Designing a minibinder against a Pelobates pyrin domain-containing protein

The target is a pyrin domain-containing protein from Pelobates, possibly a single domain of it: MARTTRGLILSALEDLLEVDFRRFKNHLNDATIITGFGPIPRGRLENADRMDTANIVYNHFSERNSLIATIITLEAIDQRSLADRLRNEIPANYQADLR

The starting binder is: SEKSEERREYIAEAIREYADKILEKAKNEELKEIIKELKSELKKVKSKGELIKVLEKHAEKMEEFLEKNPDEEGKKKAENLSNYLDDVKKIFEN

Predicted structure:
Amino acid sequence: MARTTRGLILSALEDLLEVDFRRFKNHLNDATIITGFGPIPRGRLENADRMDTANIVYNHFSERNSLIATIITLEAIDQRSLADRLRNEIPANYQADLR
Amino acid sequence: SEKSEERREYIAEAIREYADKILEKAKNEELKEIIKELKSELKKVKSKGELIKVLEKHAEKMEEFLEKNPDEEGKKKAENLSNYLDDVKKIFEN
């Protein structure tokens, strides 16, 4: 079964320890991850679980750029091994024109 | 190698998505033409090396645009695109 962008983001977040997941959310709030997409407001992230956060990231950064933003954020919080895994697991069956 | 091609195509499509976001709101005609050229060149890319060169070329074009244009709206958008291309290049190089 083909892996979706949202599913890859969620899988990565599920592999974070709780302290690292909080760091991930804090970075999304504190930083400009990709220029032109503003920081995600604290009110949206404060009580978001991993599934909520994956959805928020997916919708905030647009489809393909949400995975790129996740990789950048993981690197910024010193989760290099997980970031490297995501760089190697690009979705295979995504079709941009499905509407 | 097949994964590498899929990765390149994914990155190229992400860049196109961002470029379209900038184009949608851009008013400066010179900037719009530079962005359209970027999109056109991305369709022709056949290797990782070619993709990197396209990104570097267009980041440089954005810097040149910034140096000579009095248009603050255009300069802001060019700065955003230049920074974005640098970020994406770093991800793809690793």
């Amino acid at each position: 079964m083909a892996r979706t962008t949202r599913g890859l983001i969620l899988s990565a977040l599920e592999d974070l320890l709780e302290v690292d997941f909080r760091r991930f959310k804090n970075h999304l709030n504190d930083a400009t991850i990709i220029t032109g997409f503003g920081p995600i407001p604290r009110g949206r992230l404060e009580n978001a679980d991993r599934m909520d956060t994956a959805n928020i990231v997916y919708n905030h950064f647009s489809e393909r750029n949400s995975l790129i933003a996740t990789i950048i954020t993981l690197e910024a919080i010193d989760q290099r091994s997980l970031a490297d895994r995501l760089r190697n697991e690009i979705p295979a069956n995504y079709q941009a024109d499905l509407r | 190698s097949e994964k590498s091609e899929e990765r390149r195509e994914y990155i190229a499509e992400a860049i196109r998505e961002y470029a379209d976001k900038i184009l949608e709101k851009a008013k400066n005609e010179e900037l719009k033409e530079i962005i359209k050229e970027l999109k056109s060149e991305l369709k022709k890319v056949k290797s990782k090396g070619e993709l990197i060169k396209v990104l570097e070329k267009h980041a440089e074009k954005m810097e040149e645009f910034l140096e000579k244009n009095p248009d603050e709206e255009g300069k802001k958008k060019a700065e955003n695109l230049s920074n974005y291309l640098d970020d994406v290049k770093k991800i793809f190089e690793n």

The structures and changes in binding described here are all predicted, not measured.

We begin with K3F in the binder's helix 1, where K3 hydrogen-bonds to the backbone of target N88. When binding is computed, the replacement helps. F3 finds no lasting partner, but in helix 4, F92 now lies against target I68 and R87, and the I91 backbone hydrogen-bonds to that arginine. Binder Y10 loses its bond to the target R64 backbone. The benefit may be indirect, through better seating of helix 4. This design becomes the baseline.

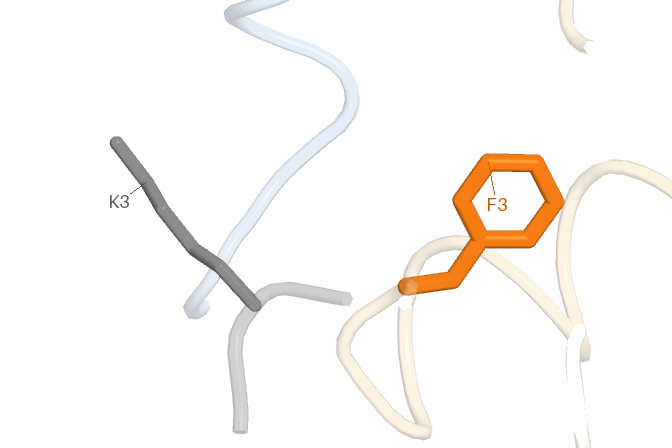
K3F in overlaid binders, with no target residue near enough to draw; close-ups show old side chains in gray, new ones in orange and target residues in blue. Each close-up shows one of several predicted models, with close polar atoms joined by dashes; the text goes by what most predictions agree on, which may be fewer bonds.

The next design pairs E13I with F92P. E13 rests on target R64, and F92 on target I68, R87 and I90. The predicted effect is a severe impairment, so the baseline stays. No reliable pose emerges. Proline may disturb the end of helix 4 while removing an aromatic contact, but either replacement could be responsible.

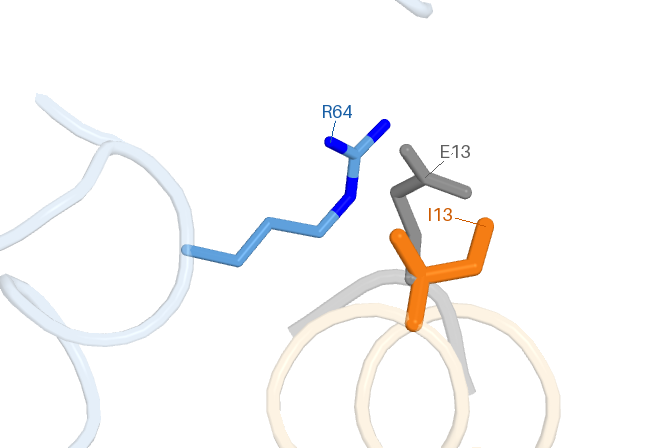
E13I beside target R64.

N83T changes a helix 4 residue that only grazes target T35. In summary, the predicted change is neutral. Threonine grazes T35 too, suggesting that this position contributes little. It is not kept.

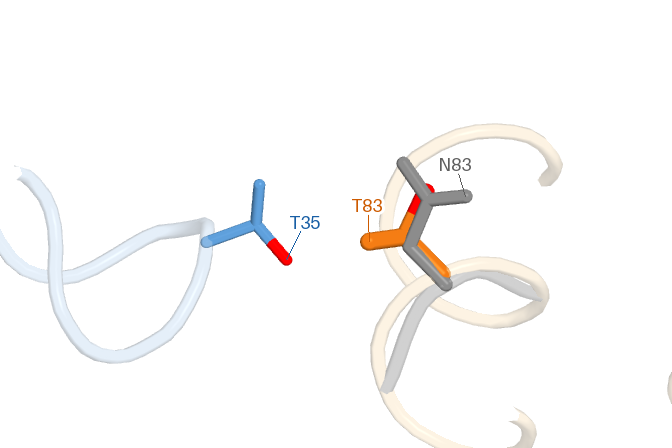
N83T beside target T35.

Now consider Y10I in helix 1. Y10 hydrogen-bonds to target T5 and sits among target R64, L67, I90, P91 and Y94. Predicted affinity worsens sharply. I10 reaches only Y94, and binder E17 loses its salt bridge to target R64, although I91 picks up target I71. Isoleucine is probably too short to fill the ring's pocket.

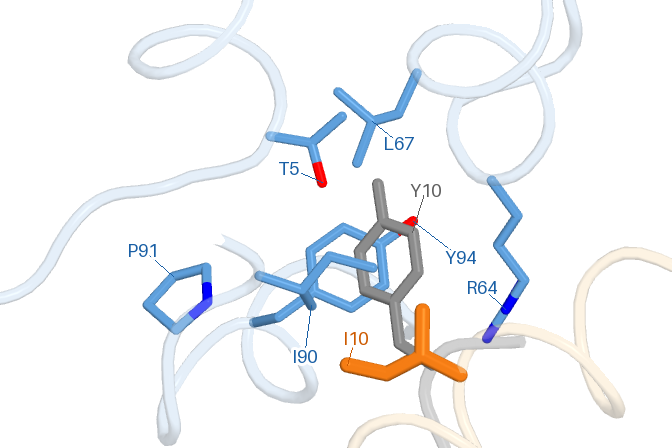
Y10I among target T5, R64, L67, I90, P91 and Y94.

E17N, V88L and F92V come together. E17, in helix 1, forms a salt bridge with target R64 and hydrogen-bonds to its backbone and to target S62. In helix 4, V88 brushes target I68, while F92 covers target I68, R87 and I90. This variant is predicted to bind far worse. The binder docks differently, with L88 on target R87 and no stable contacts from N17 or V92. Losing anchors on both helices is a plausible cause.

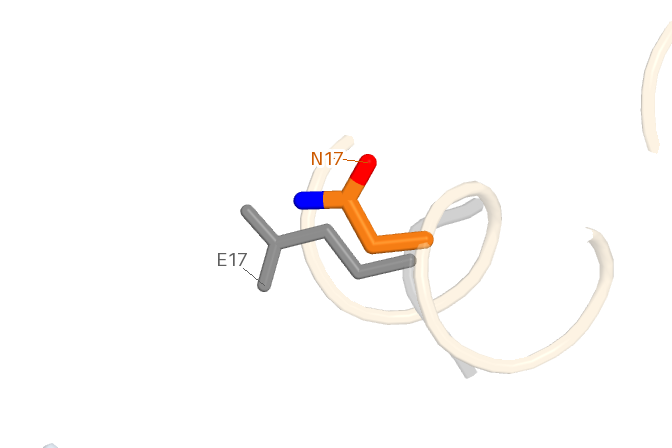
E17N in overlaid binders, with no target residue near enough to draw.

Take E6K, Y10F and E73N. In helix 1, E6 touches target A92 and Y10 occupies its pocket; E73, in helix 4, has no steady partner. Together they neither help nor hurt computed binding appreciably, and none is kept. K6 touches target P91. F10 gives up target T5 and P91 but holds the rest of the pocket and adds I68, which binder F92 releases. The tyrosine hydroxyl seems dispensable.

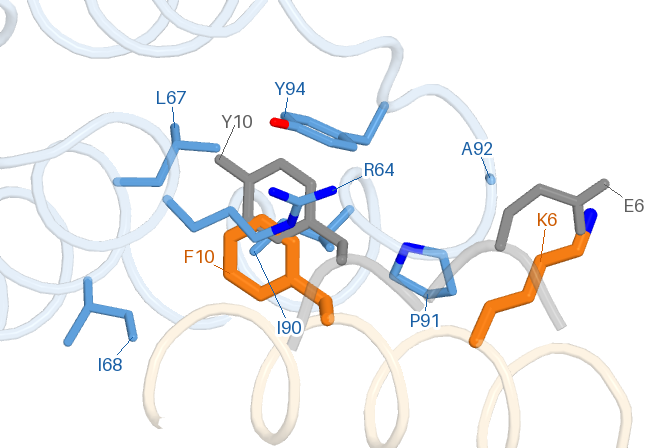
Y10F and E6K with target R64, L67, I68, I90, P91, A92 and Y94.

Y84K replaces a helix 4 tyrosine that lies against target I34 and N65 and hydrogen-bonds to the latter. The expected effect on binding is a large impairment. The complex cannot be modelled with confidence. A flexible, charged lysine presumably cannot supply the ring's broad packing surface.

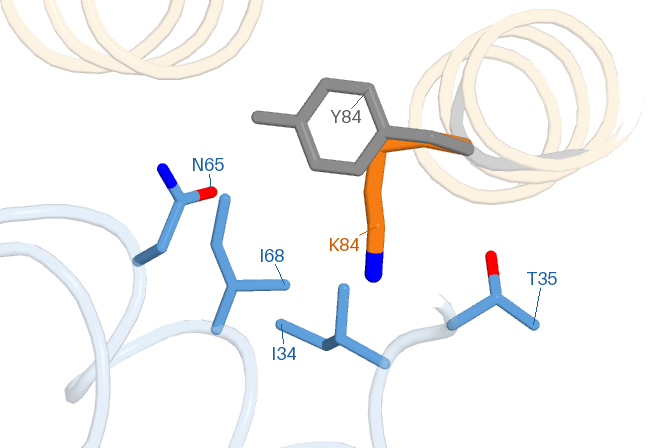
Y84K overlaid on the baseline pose, with target I34, T35, N65 and I68.

Y10Q puts an amide in place of the ring that bonds to target T5 and lies between target R64 and I90. In sum, the prediction is a major setback. Q10 merely skims target T5 and L67. Binder R7 lets go of target I90 and F92 of target R87, while I91 gains target I71. This largely nonpolar pocket probably gets too little packing from glutamine.

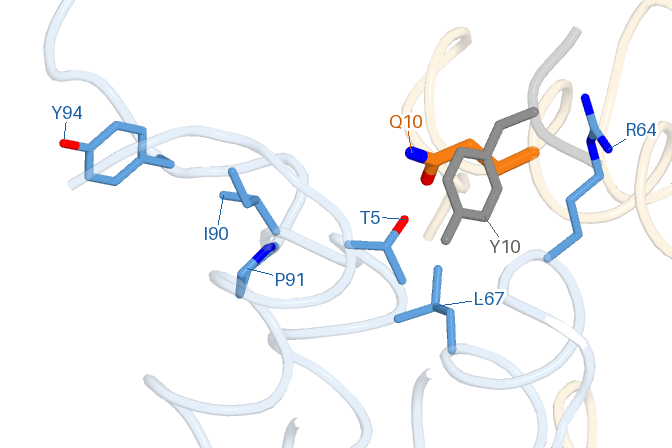
Y10Q among target T5, R64, L67, I90, P91 and Y94.

E17Y exchanges only the glutamate that holds target S62 and R64, close to the like charge of target E63. Modelled affinity falls steeply, and no dependable pose remains. The carboxylate's bonds apparently outweigh any repulsion from E63, though tyrosine's bulk may also matter.

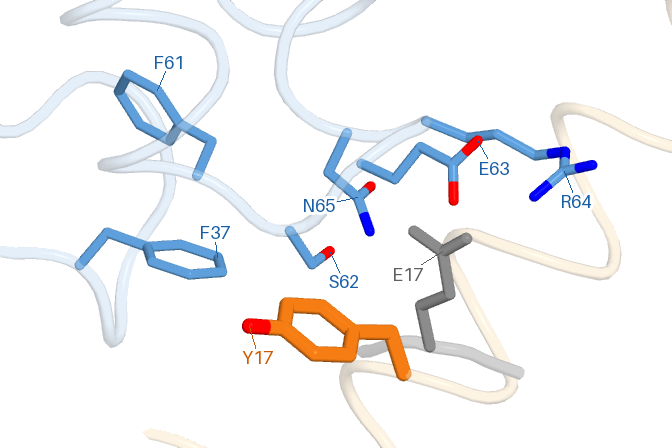
E17Y overlaid on the baseline pose, with target F37 and F61 through N65.

Next come E6D, Y10R and E17D, at the contacts with target A92, the pocket around target L67, and target S62 and R64, respectively. This variant is expected to bind much worse, and its placement is uncertain. Arginine would bring charge into the pocket, and aspartate may fall short of glutamate's partners, but we cannot separate these effects.

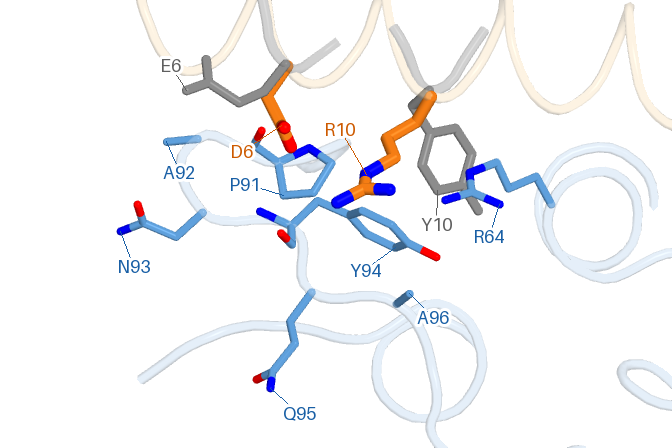
Y10R and E6D overlaid on the baseline pose, with target R64 and P91 through A96.

Another design combines E13M, E17L and I91M. Both glutamates contact target R64, while I91 leans on target I72 and R87. In the calculation, the combination hurts binding badly and yields no trustworthy pose. Removing both acids beside the target's arginine is a likely reason, though I91M may contribute.

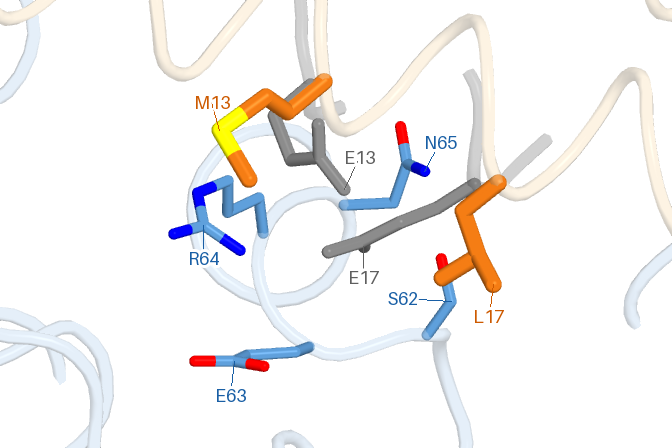
E17L and E13M overlaid on the baseline pose, with target S62 through N65.

Consider Y10W, A14W and N83T. Y10 fills its pocket, N83 grazes target T35, and A14, in helix 1, sits against target R64 with its backbone bonded to target N65. A severe impairment of binding is predicted, with no clear pose. Since N83T alone is neutral, suspicion falls on crowding by one or both tryptophans.

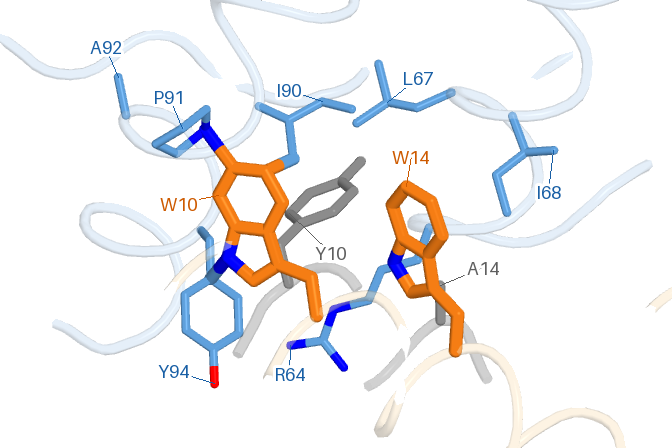
Y10W and A14W with target R64, L67, I68, I90, P91, A92 and Y94.

R7S shortens a helix 1 side chain that rests on target I90. Overall, predicted binding is about the same. S7 still reaches I90, and binder Y10 adds packing against target T5, so a long, positive side chain seems unnecessary here. The baseline retains R7.

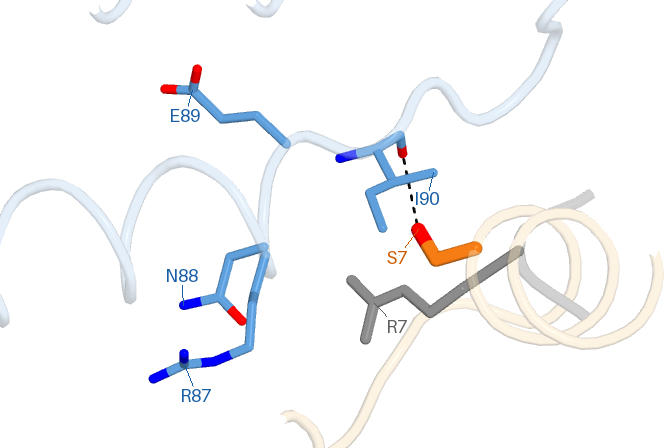
R7S with target R87 through I90.

E6D and A14Q alter the contact with target A92 and the close approach to target R64 and N65. Expected affinity drops greatly, and the binder cannot be placed reliably. Position 14 may have room only for a small residue, although neither replacement is tested alone.

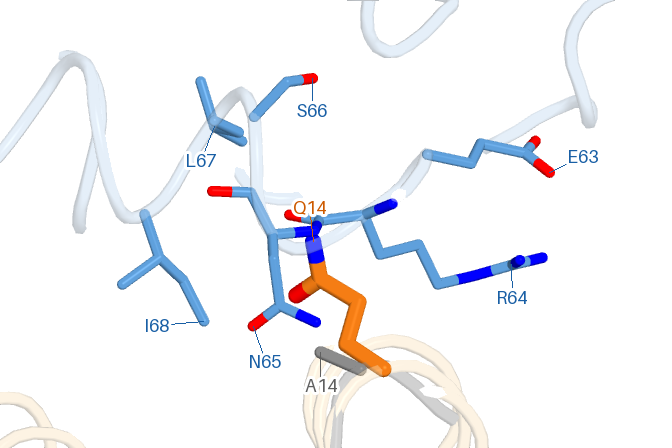
A14Q overlaid on the baseline pose, with target E63 through I68.

Y10R now comes with N80I, changing the pocket ring and a helix 4 residue that lies on target T35. This variant is modelled to bind far worse. The binder shifts to another pose, with R10 just brushing target D84 and I80 against target Y94, D97 and L98. The pocket may reject a charge, but N80I could also drive the shift.

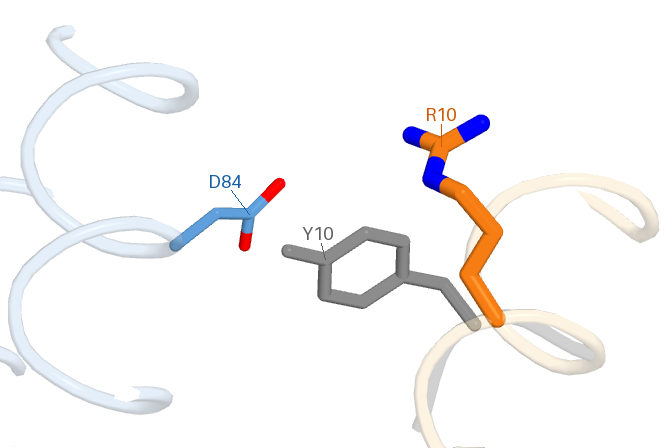
Y10R in overlaid binders, with target D84.

Y10F is next paired with K21H. Y10 bonds to target T5 from its pocket, and K21, farther along helix 1, touches target F37. The pair helps computed binding. F10 nestles among target R64, L67, I68, I90 and Y94, while H21 keeps target F37 and adds a hydrogen bond to the target G36 backbone. Binder E6 and R7 move onto target P91. The histidine's bond may explain the gain, but K21H is not tested alone. Both replacements join K3F in the baseline.

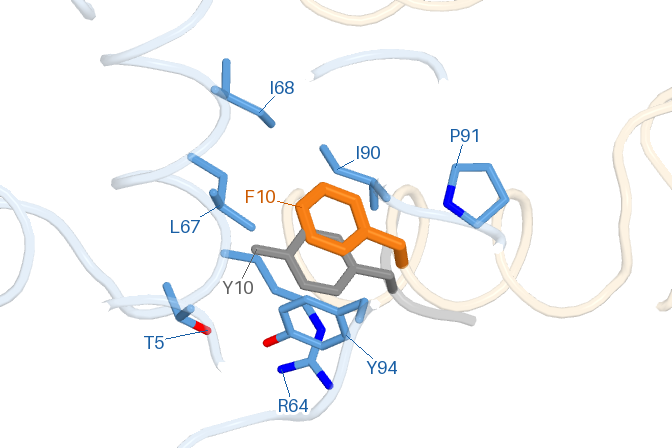
Y10F among target T5, R64, L67, I68, I90, P91 and Y94.

Now take E6F, N80H and I91W. E6 touches target P91, N80 lies on target T35 with a backbone hydrogen bond, and I91 contacts target I72 and R87. The predicted effect is an impairment. F6 spreads over target I90, P91 and Y94, and H80 touches target T35 and G36 without the bond. W91 loses target I72 and its backbone bond to R87, and binder R7 loses its bonds to target R87 and N88. The added bulk may cost more in fit than it gains in packing.

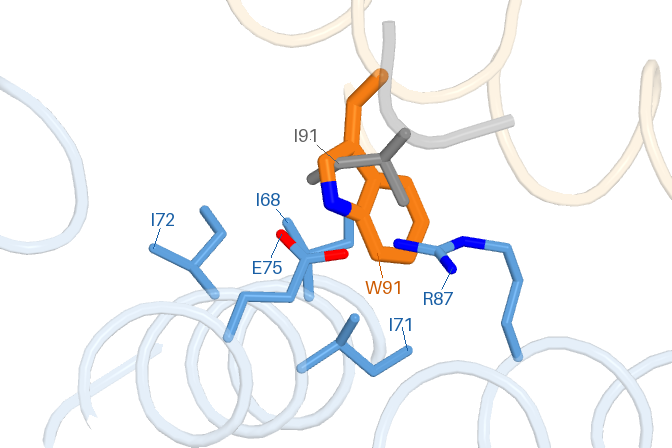
I91W with target I68, I71, I72, E75 and R87.

E73L changes a helix 4 residue with no persistent target contact. The prediction amounts to a large setback. L73 has no partner either, yet binder F92 loses target I68 and R87, and R7 its bond to target N88. Local contacts do not explain this, and lost charge alone seems insufficient, since a design containing E73N is neutral.

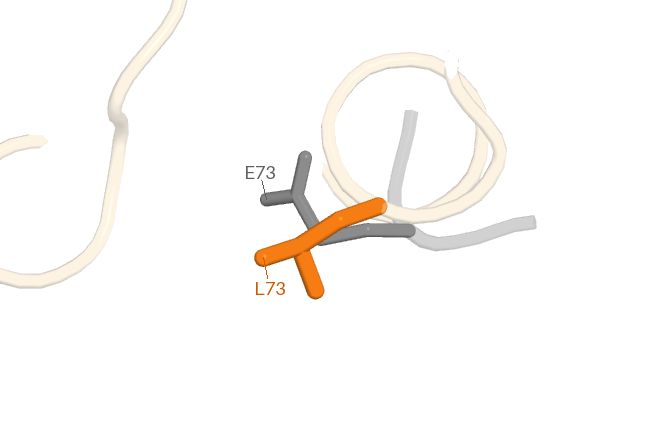
E73L, with no target residue near enough to draw.

F3R, E6R and E24G all lie in helix 1, where E6 touches target P91 and the other two lack steady partners. Predicted affinity improves. R3 lies on target P91 and A92, and R6 hydrogen-bonds to the backbone of both. Binder K25 gains a bond to the target G36 backbone, R7 loses its bonds to target R87 and N88, and G24 has no stable contact. Arginine's reach and hydrogen-bond donors plausibly suit exposed backbone carbonyls, though no single replacement can take the credit. All three are kept.

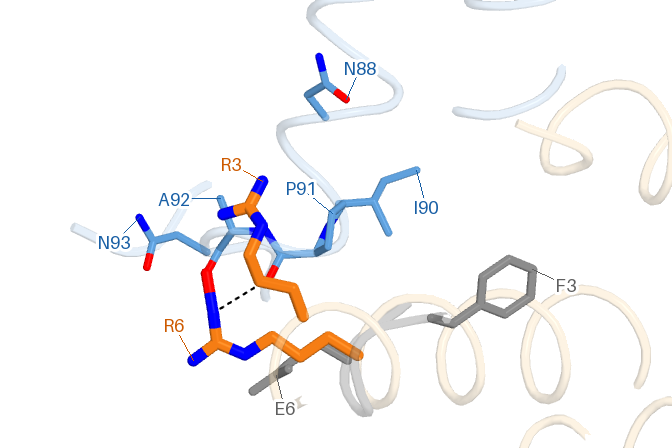
E6R and F3R with target N88 and I90 through N93.

This design is the best overall. It differs from the start by K3R, E6R, Y10F, K21H and E24G, and is predicted to bind far better, with a confidently modelled interface.

Its sequence is: SERSERRREFIAEAIREYADHILGKAKNEELKEIIKELKSELKKVKSKGELIKVLEKHAEKMEEFLEKNPDEEGKKKAENLSNYLDDVKKIFEN

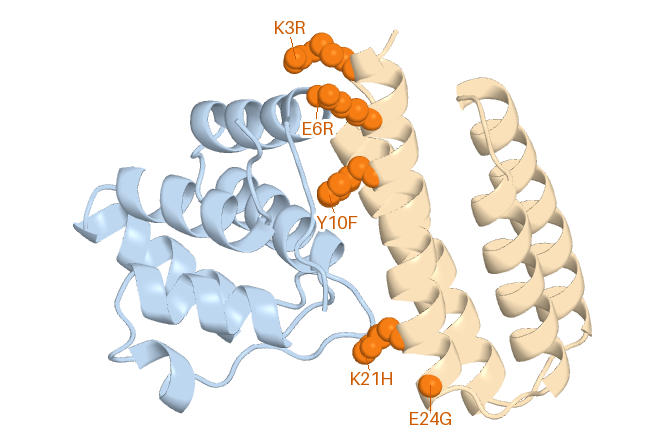
The final complex, with the target in pale blue, the binder in pale orange and side chains that differ from the start as orange spheres.

The predictions favor a binder that holds this target with helices 1 and 4. Binder position 10 wants phenylalanine or tyrosine in the pocket formed by target R64, L67, I90 and Y94. Position 17 wants glutamate for target S62 and R64, and position 84 favors tyrosine against target I34 and N65. Less certainly, because the evidence comes from combined replacements, the predictions favor a small residue at 14, I91 and F92 on the target patch around I68, I72 and R87, histidine at 21 beside target G36 and F37, and arginines at 3 and 6 beside target P91 and A92. Binder positions 7 and 83 tolerate the small polar residues tried.

The predictions argue against short aliphatic or strongly polar side chains at binder position 10, replacing E17, and lysine at 84. They also advise caution with bulk at 14 or 91 and proline at 92, and they disfavor leucine at 73, even though it makes no steady contact with the target.